User: The target is an acetyltransferase from Mycosphaerellales: MTHSFTPGRILILVGNLVYSIGAFIADYNETHVKNPRWPPHAKFHNGQTMTLGVLLASTSLFFLFRPAVSVARQKENMLYAAVVGSFYCAAGLSAILYPGTAWQDPEFAGGGEQRYIFGGVCGMMLVGYGLEHRKLAKAKDA

The starting nanobody, numbered sequentially rather than by an antibody scheme, is: DVQLVESGGGLVQPGGSLRLSCAASESTFSFYSMAWYRQGPGEQRELVAVIGPLGMSDYADSVKGRFTISRDNAKNMVYLLMSNLRPEDTAVYYCNRYDYSPWGQGTQVTVSS

Predicted structure:
Amino acid sequence: MTHSFTPGRILILVGNLVYSIGAFIADYNETHVKNPRWPPHAKFHNGQTMTLGVLLASTSLFFLFRPAVSVARQKENMLYAAVVGSFYCAAGLSAILYPGTAWQDPEFAGGGEQRYIFGGVCGMMLVGYGLEHRKLAKAKDA
Amino acid sequence: DVQLVESGGGLVQPGGSLRLSCAASESTFSFYSMAWYRQGPGEQRELVAVIGPLGMSDYADSVKGRFTISRDNAKNMVYLLMSNLRPEDTAVYYCNRYDYSPWGQGTQVTVSS
């Protein structure tokens, strides 16, 4: 078994790609940042959000691929990878709590499915961390 | 099947230096974290250095500041530059993927006056 391809690490890796790449797929188009009905400053914040997703994913993957000699440091790296990798989607789940917000603009159908995507990625981080933590809890330092 | 060939060991005086090499035969080498282990006479094998696929590294406290692990993914090579060697560094040194079962033959490093 290689350290880089365990099931837990794959979940964290995939979860990071889902929200970071998915943000551009969902938002870099005429429903969001290219929407002629949006004020310029709303578009600015949408761009900020997409870039923040890339920065968060990059930081999470840095910890995910950071090697360590000790089991304790490996557990720490996995915790940071999962926690940072959860921030984008956790913030997305919280956004609906602000007054006047909605899952999508009223001229588009659907939108509520975003909470399942955001919750799903957070779940992938939790499960990925749990799997890796259990594996590392059974390992001993060489 | 992964084949790992360690080389560069030898007899060296205390304070001396050696550069160990590890050649891997597998084309997926660049996706794995690679490590150097050592096993002294009558001792268990210990992890001394690890390097990730992006070049980040970590070291055991006993070798930190004296040993440098590096990799060349284009050549499927891993290196261990050992400086300021001490008699306690005497061991067979093994290169392997992190937490991987099959071992190569290793390369003997002997630090003695």

Expert: All structures and outcomes here are computed predictions, not measurements of binding.

User: What does Tyr59→Glu + Asp99→Ser do to the nanobody?

Expert: The modelled interface deteriorates sharply, so the starting design remains the reference, the best so far. Tyr59 in CDR2 grazes target Val69, and Asp99 in CDR3 grazes target Met1 and Lys135. The mutant cannot be placed reliably, and such light contacts do not explain why.

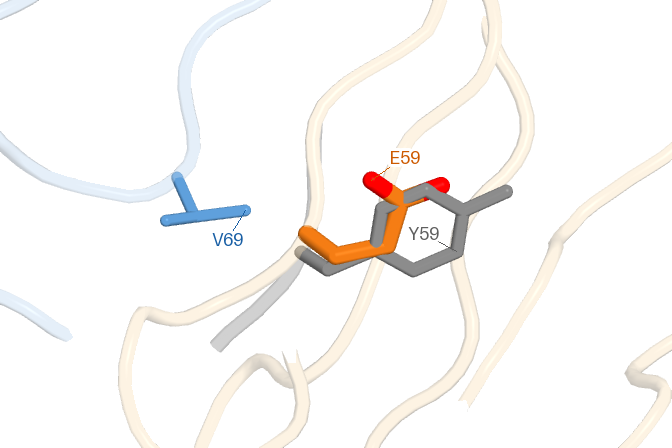
Tyr59→Glu is shown with target Val69, with the old side chain gray, the new one orange and the target blue. In every panel, a dashed line is a polar contact in that particular model; the text follows the consensus of the predictions, so the two can differ.

User: What about Phe31→His?

Expert: It is predicted to be neutral, and the reference stays. Phe31 in CDR1 has no lasting contact, while histidine skims target Ser4. Elsewhere, binder Asp61 gains a salt bridge to target Arg73 and binder Tyr98 meets target Met1, without net benefit.

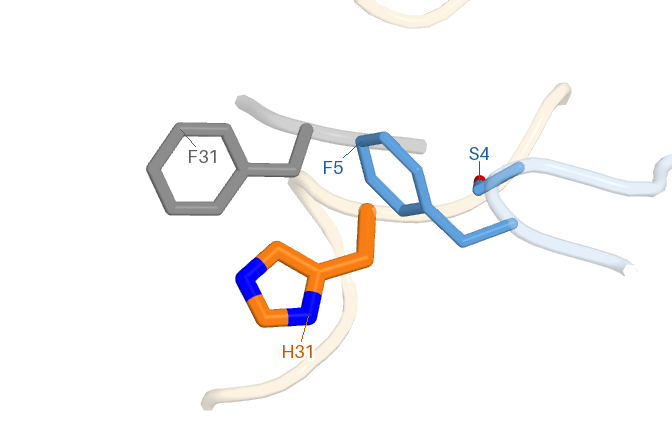
Phe31→His is shown with target Ser4 and Phe5.

User: And Phe31→Tyr + Tyr98→Phe?

Expert: The pair ranks level with the reference and is not kept. Tyr31 rests against target Phe5, and binder Leu54 against target Phe65. In CDR3, Phe98 still touches target Gln74 but loses tyrosine's packing against His3 and, lacking the hydroxyl, its hydrogen bonds to Gln74 and the Ala68 backbone. Gains and losses may cancel.

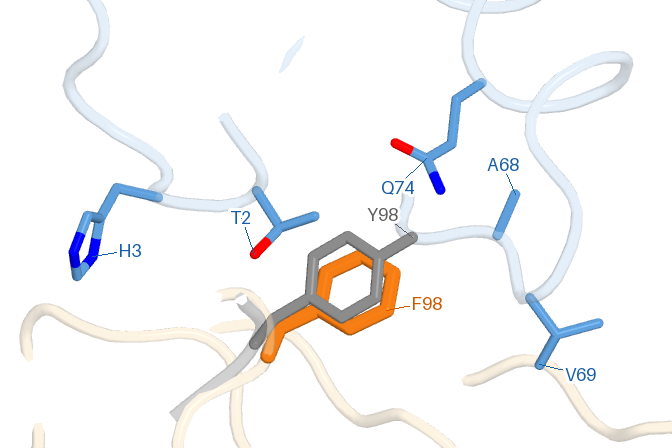
Tyr98→Phe is shown with target His3, Ala68 and Gln74.

User: How does Tyr59→Phe fare?

Expert: Predicted binding is about the same, so the reference holds. Both rings lightly contact target Val69, and phenylalanine also brushes Arg73. The hydroxyl seems to matter little here.

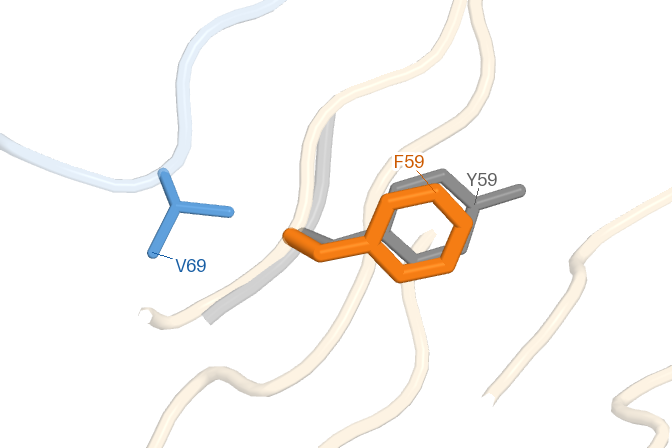
Tyr59→Phe appears with target Val69.

User: What happens with Gly52→Asn?

Expert: The modelled interface improves, and this becomes the reference. Gly52 in CDR2 only grazes target Pro67, whereas asparagine hydrogen-bonds to the backbone of target Phe65, plausibly anchoring CDR2 with its amide. The salt bridge from binder Asp61 to target Arg73 also appears, though it came without a gain in the Phe31→His round.

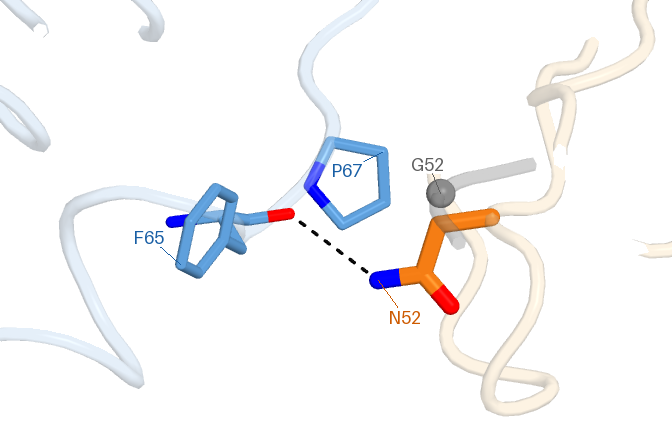
Gly52→Asn is shown with target Phe65 and Pro67.

User: What about Val50→Trp + Ser57→Gln?

Expert: This design is much less likely to bind, by the model, and is dropped. In the reference's CDR2, Val50 sits against target Pro67 and Ala68, and Ser57 skims Pro67. The mutant has no dependable placement. Tryptophan may crowd the target loop, but this round cannot separate the mutations.

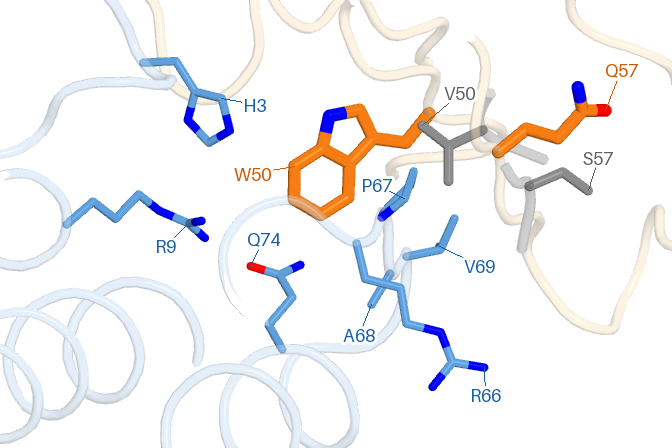
Val50→Trp + Ser57→Gln appears with target Arg66, Pro67, Ala68 and Val69.

User: And Val50→Phe + Asn52→Ala?

Expert: It ranks far lower, leaving the reference unchanged. Alanine has no amide to bond with the backbone of target Phe65, and phenylalanine puts a ring where valine meets target Pro67 and Ala68. Either could be responsible, and the complex is too uncertain to read new contacts from.

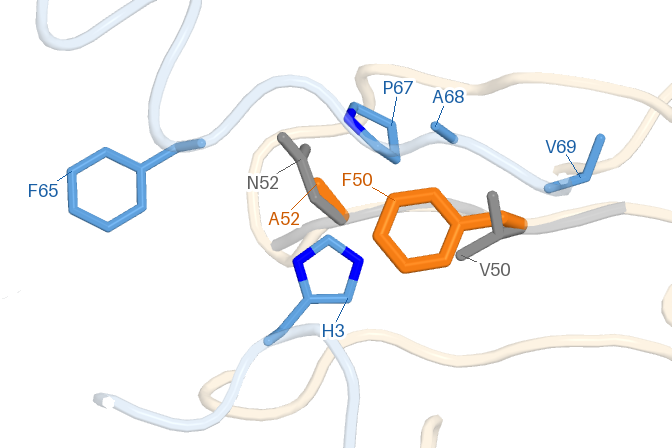
Val50→Phe + Asn52→Ala is laid onto the reference pose, with target Phe65, Pro67 and Ala68.

User: What does Tyr98→Pro + Asp99→Glu do?

Expert: The pair is predicted to boost binding, and both mutations join Asn52 in the reference. Tyr98 lies against target His3 and hydrogen-bonds to the Ala68 backbone, while Pro98 merely brushes His3. Glu99 loses aspartate's faint contact with target Thr2. These losses do not explain the gain. Proline might restrain CDR3 in a useful shape, but neither mutation can be credited alone.

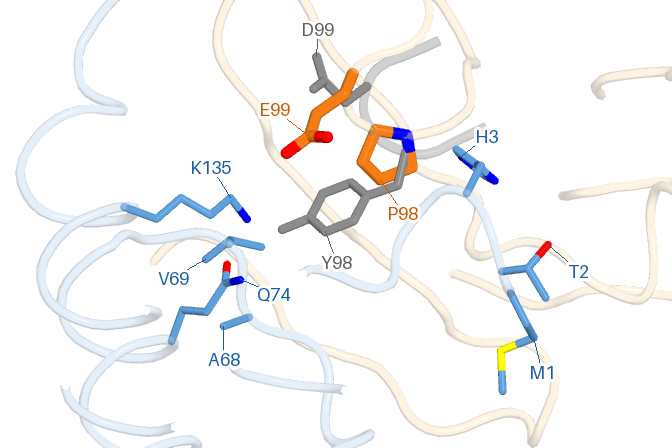
Tyr98→Pro + Asp99→Glu is shown with target Thr2, His3 and Ala68.

User: How does Ser33→Val fare?

Expert: It ranks higher and is carried into the reference. Neither residue at this CDR1 position makes a persistent target contact, so the effect may be indirect. The branched, nonpolar valine could help support the binder's loops.

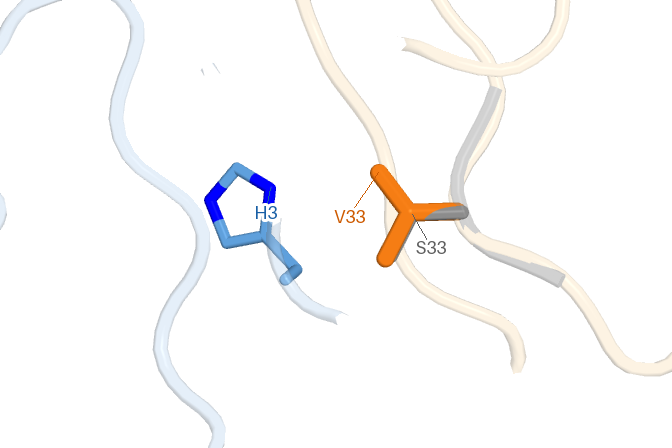
Ser33→Val appears with target His3.

User: What about Asn52→Thr?

Expert: It is predicted to be strongly deleterious, so Asn52 stays. Threonine preserves the packing against target Pro67 but loses the hydrogen bond to the Phe65 backbone. Although polar, it is probably too short to reach the same partner.

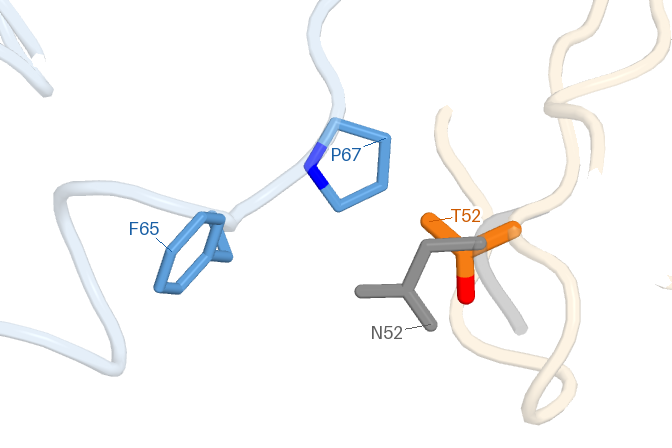
Asn52→Thr is shown with target Phe65 and Pro67.

User: And Tyr59→Trp + Pro98→Phe?

Expert: The modelled interface deteriorates greatly, and neither mutation is kept. Position 59 retains the hydrogen bond that its backbone now makes to target Arg73. Pro98 grazes target Met1 in this reference, while Phe98 settles against Thr2. Binder Lys64 also ceases to sit near the like charge of target Arg73. None of this looks harmful, so the contacts leave the drop unexplained.

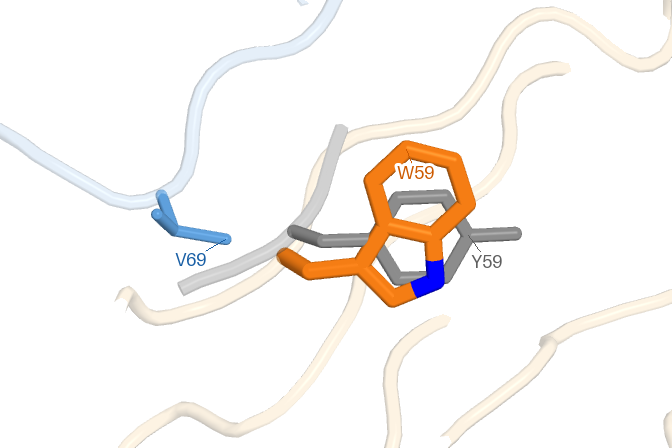
Tyr59→Trp appears with target Val69.

User: What does Val50→Trp do alone?

Expert: It is predicted to diminish binding severely, and the reference stands. Valine nestles against target Pro67, Ala68 and Val69, whereas with tryptophan no convincing complex emerges. Together with the earlier pairs containing Trp50 or Phe50, this suggests room for a small hydrophobic side chain but not an aromatic ring.

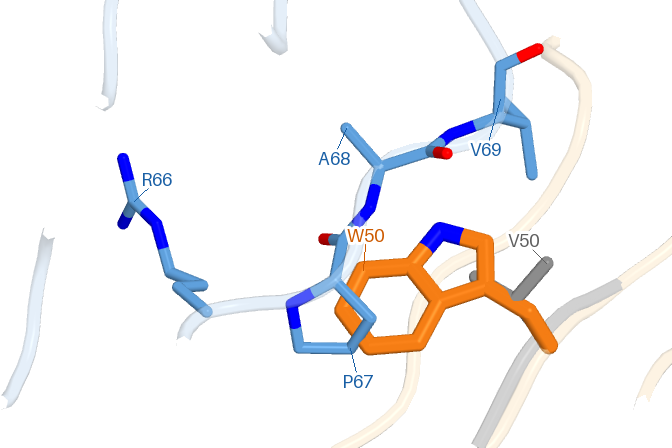
Val50→Trp is laid onto the reference pose, with target Arg66, Pro67, Ala68 and Val69.

User: What happens with Asn52→Ile?

Expert: This mutant ranks far lower and is set aside. Like threonine, isoleucine contacts target Pro67 without bonding to the Phe65 backbone. Binder Lys64 is no longer near target Arg73, but any relief of repulsion fails to compensate. The hydrogen bond looks like the important feature of position 52.

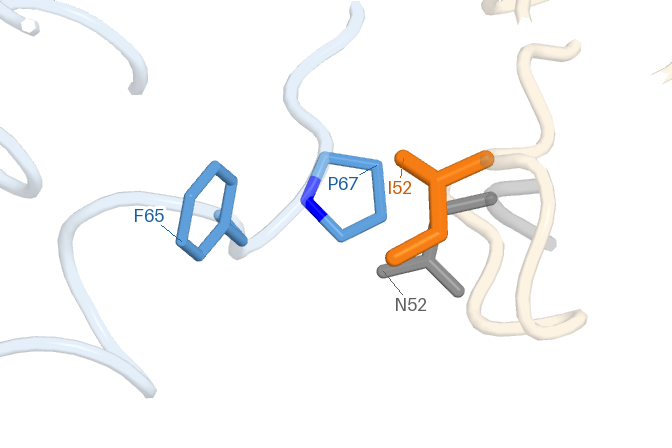
Asn52→Ile is shown with target Phe65 and Pro67.

User: How about Asp58→Asn + Pro98→Ile?

Expert: By the model, binding becomes far less likely, so the reference is retained. Asp58 in CDR2 lies against target Ala68, Val69 and Arg73, hydrogen-bonds to the Val69 backbone and forms a salt bridge with Arg73. Binder Pro98 only skims target Met1. The mutant's position is unresolved. Losing the negative charge is a plausible cause, though Ile98 may contribute.

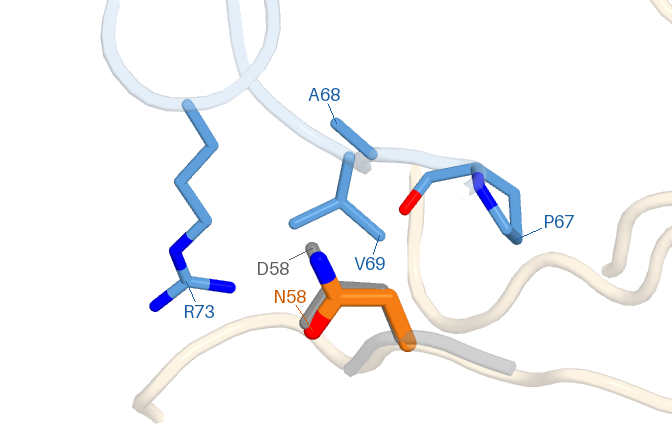
Asp58→Asn is laid onto the reference pose, with target Ala68, Val69 and Arg73.

User: And Asp58→Ile?

Expert: The mutation is predicted to be highly deleterious and is not adopted. Isoleucine's side chain can supply neither the hydrogen bond to target Val69 nor the salt bridge to Arg73, and the binder cannot be placed with any certainty. Hydrophobic contact apparently cannot replace the carboxylate.

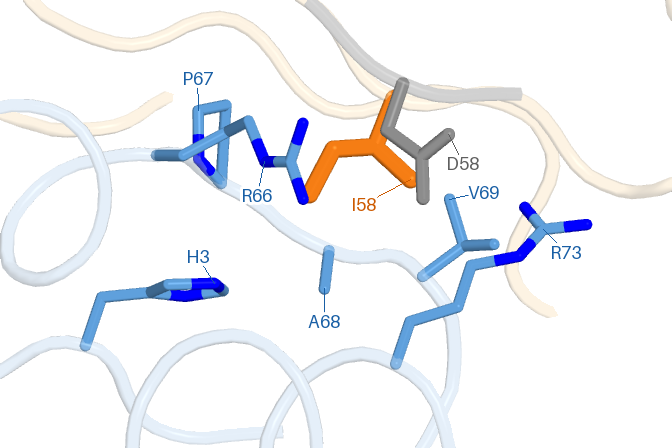
Asp58→Ile is laid onto the reference pose, with target Ala68, Val69 and Arg73.

User: What about Pro98→Leu + Glu99→Pro?

Expert: It ranks lower, so the reference keeps Pro98 and Glu99. Leu98 loses the faint contact with target Met1, and position 99 has no stable target contact either way. The contacts explain little, but shifting the proline may alter the shape of CDR3.

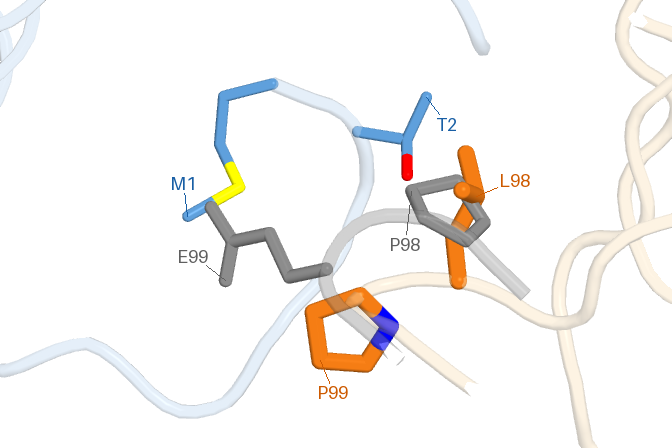
Pro98→Leu + Glu99→Pro appears with target Met1 and Thr2.

User: How does Asp58→Met + Glu99→Thr fare?

Expert: The pair is predicted to diminish binding greatly, and the reference is unchanged. No reliable arrangement emerges. Methionine cannot reproduce aspartate's polar bonds to target Val69 and Arg73, while binder Glu99 has no lasting contact to lose. Position 58 is the likelier cause, although this round does not isolate it.

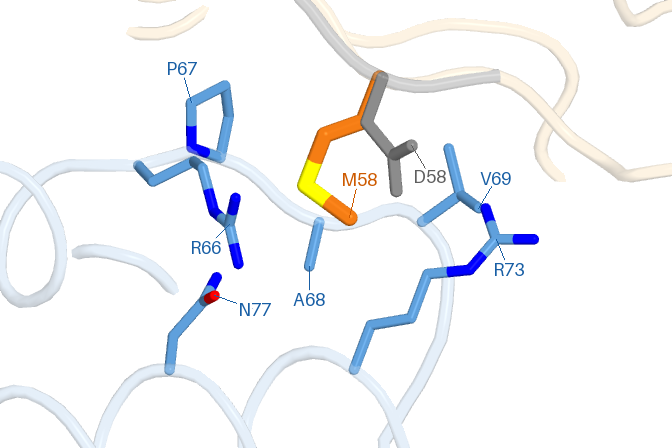
Asp58→Met is laid onto the reference pose, with target Ala68, Val69 and Arg73.

User: Which design is best overall?

Expert: The one carrying Ser33→Val + Gly52→Asn + Tyr98→Pro + Asp99→Glu. It ranks far higher than the start, and its interface is predicted with moderate confidence.

Its sequence is: DVQLVESGGGLVQPGGSLRLSCAASESTFSFYVMAWYRQGPGEQRELVAVINPLGMSDYADSVKGRFTISRDNAKNMVYLLMSNLRPEDTAVYYCNRPEYSPWGQGTQVTVSS

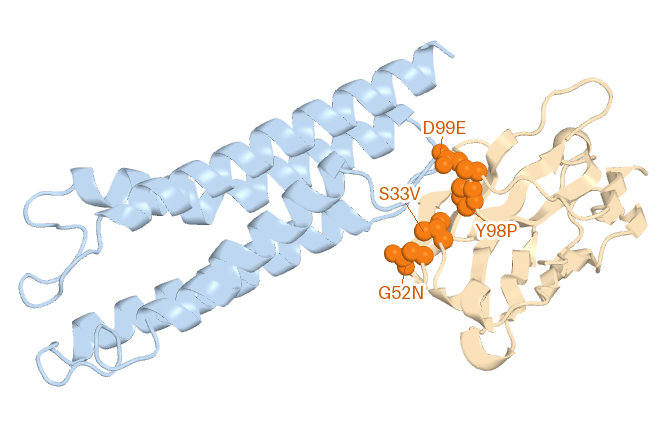
The whole final complex shows the target in pale blue and the binder in pale orange, with side chains that differ from the start as orange spheres.

User: What does this target want from a binder?

Expert: The predictions favor CDR2 and nearby framework residues gripping the target loop from Arg66 to Val69, along with helical Phe62, Phe65 and Arg73. Nonpolar contact comes from binder Leu47 against target Val69, a compact Val50 against Pro67, Ala68 and Val69, and binder Met56 against target Phe62, Arg66 and Pro67. Leu47 and Met56 are never varied, so their roles rest on contacts alone.

The favored polar anchors are an asparagine at binder position 52, reaching the target's Phe65 backbone, and an aspartate at 58, engaging its Val69 backbone and Arg73. That arginine also bonds with binder Asp61 and the Tyr59 backbone, despite the like charge of binder Lys64 nearby. Val33 and the Pro98 and Glu99 pair are favored too, with little direct contact.

The predictions argue against aromatic bulk at 50, side chains that lose the hydrogen bond at 52, and uncharged replacements at 58. Glutamate or tryptophan at 59 and replacements of Pro98 also warrant caution, though these appear only alongside other mutations.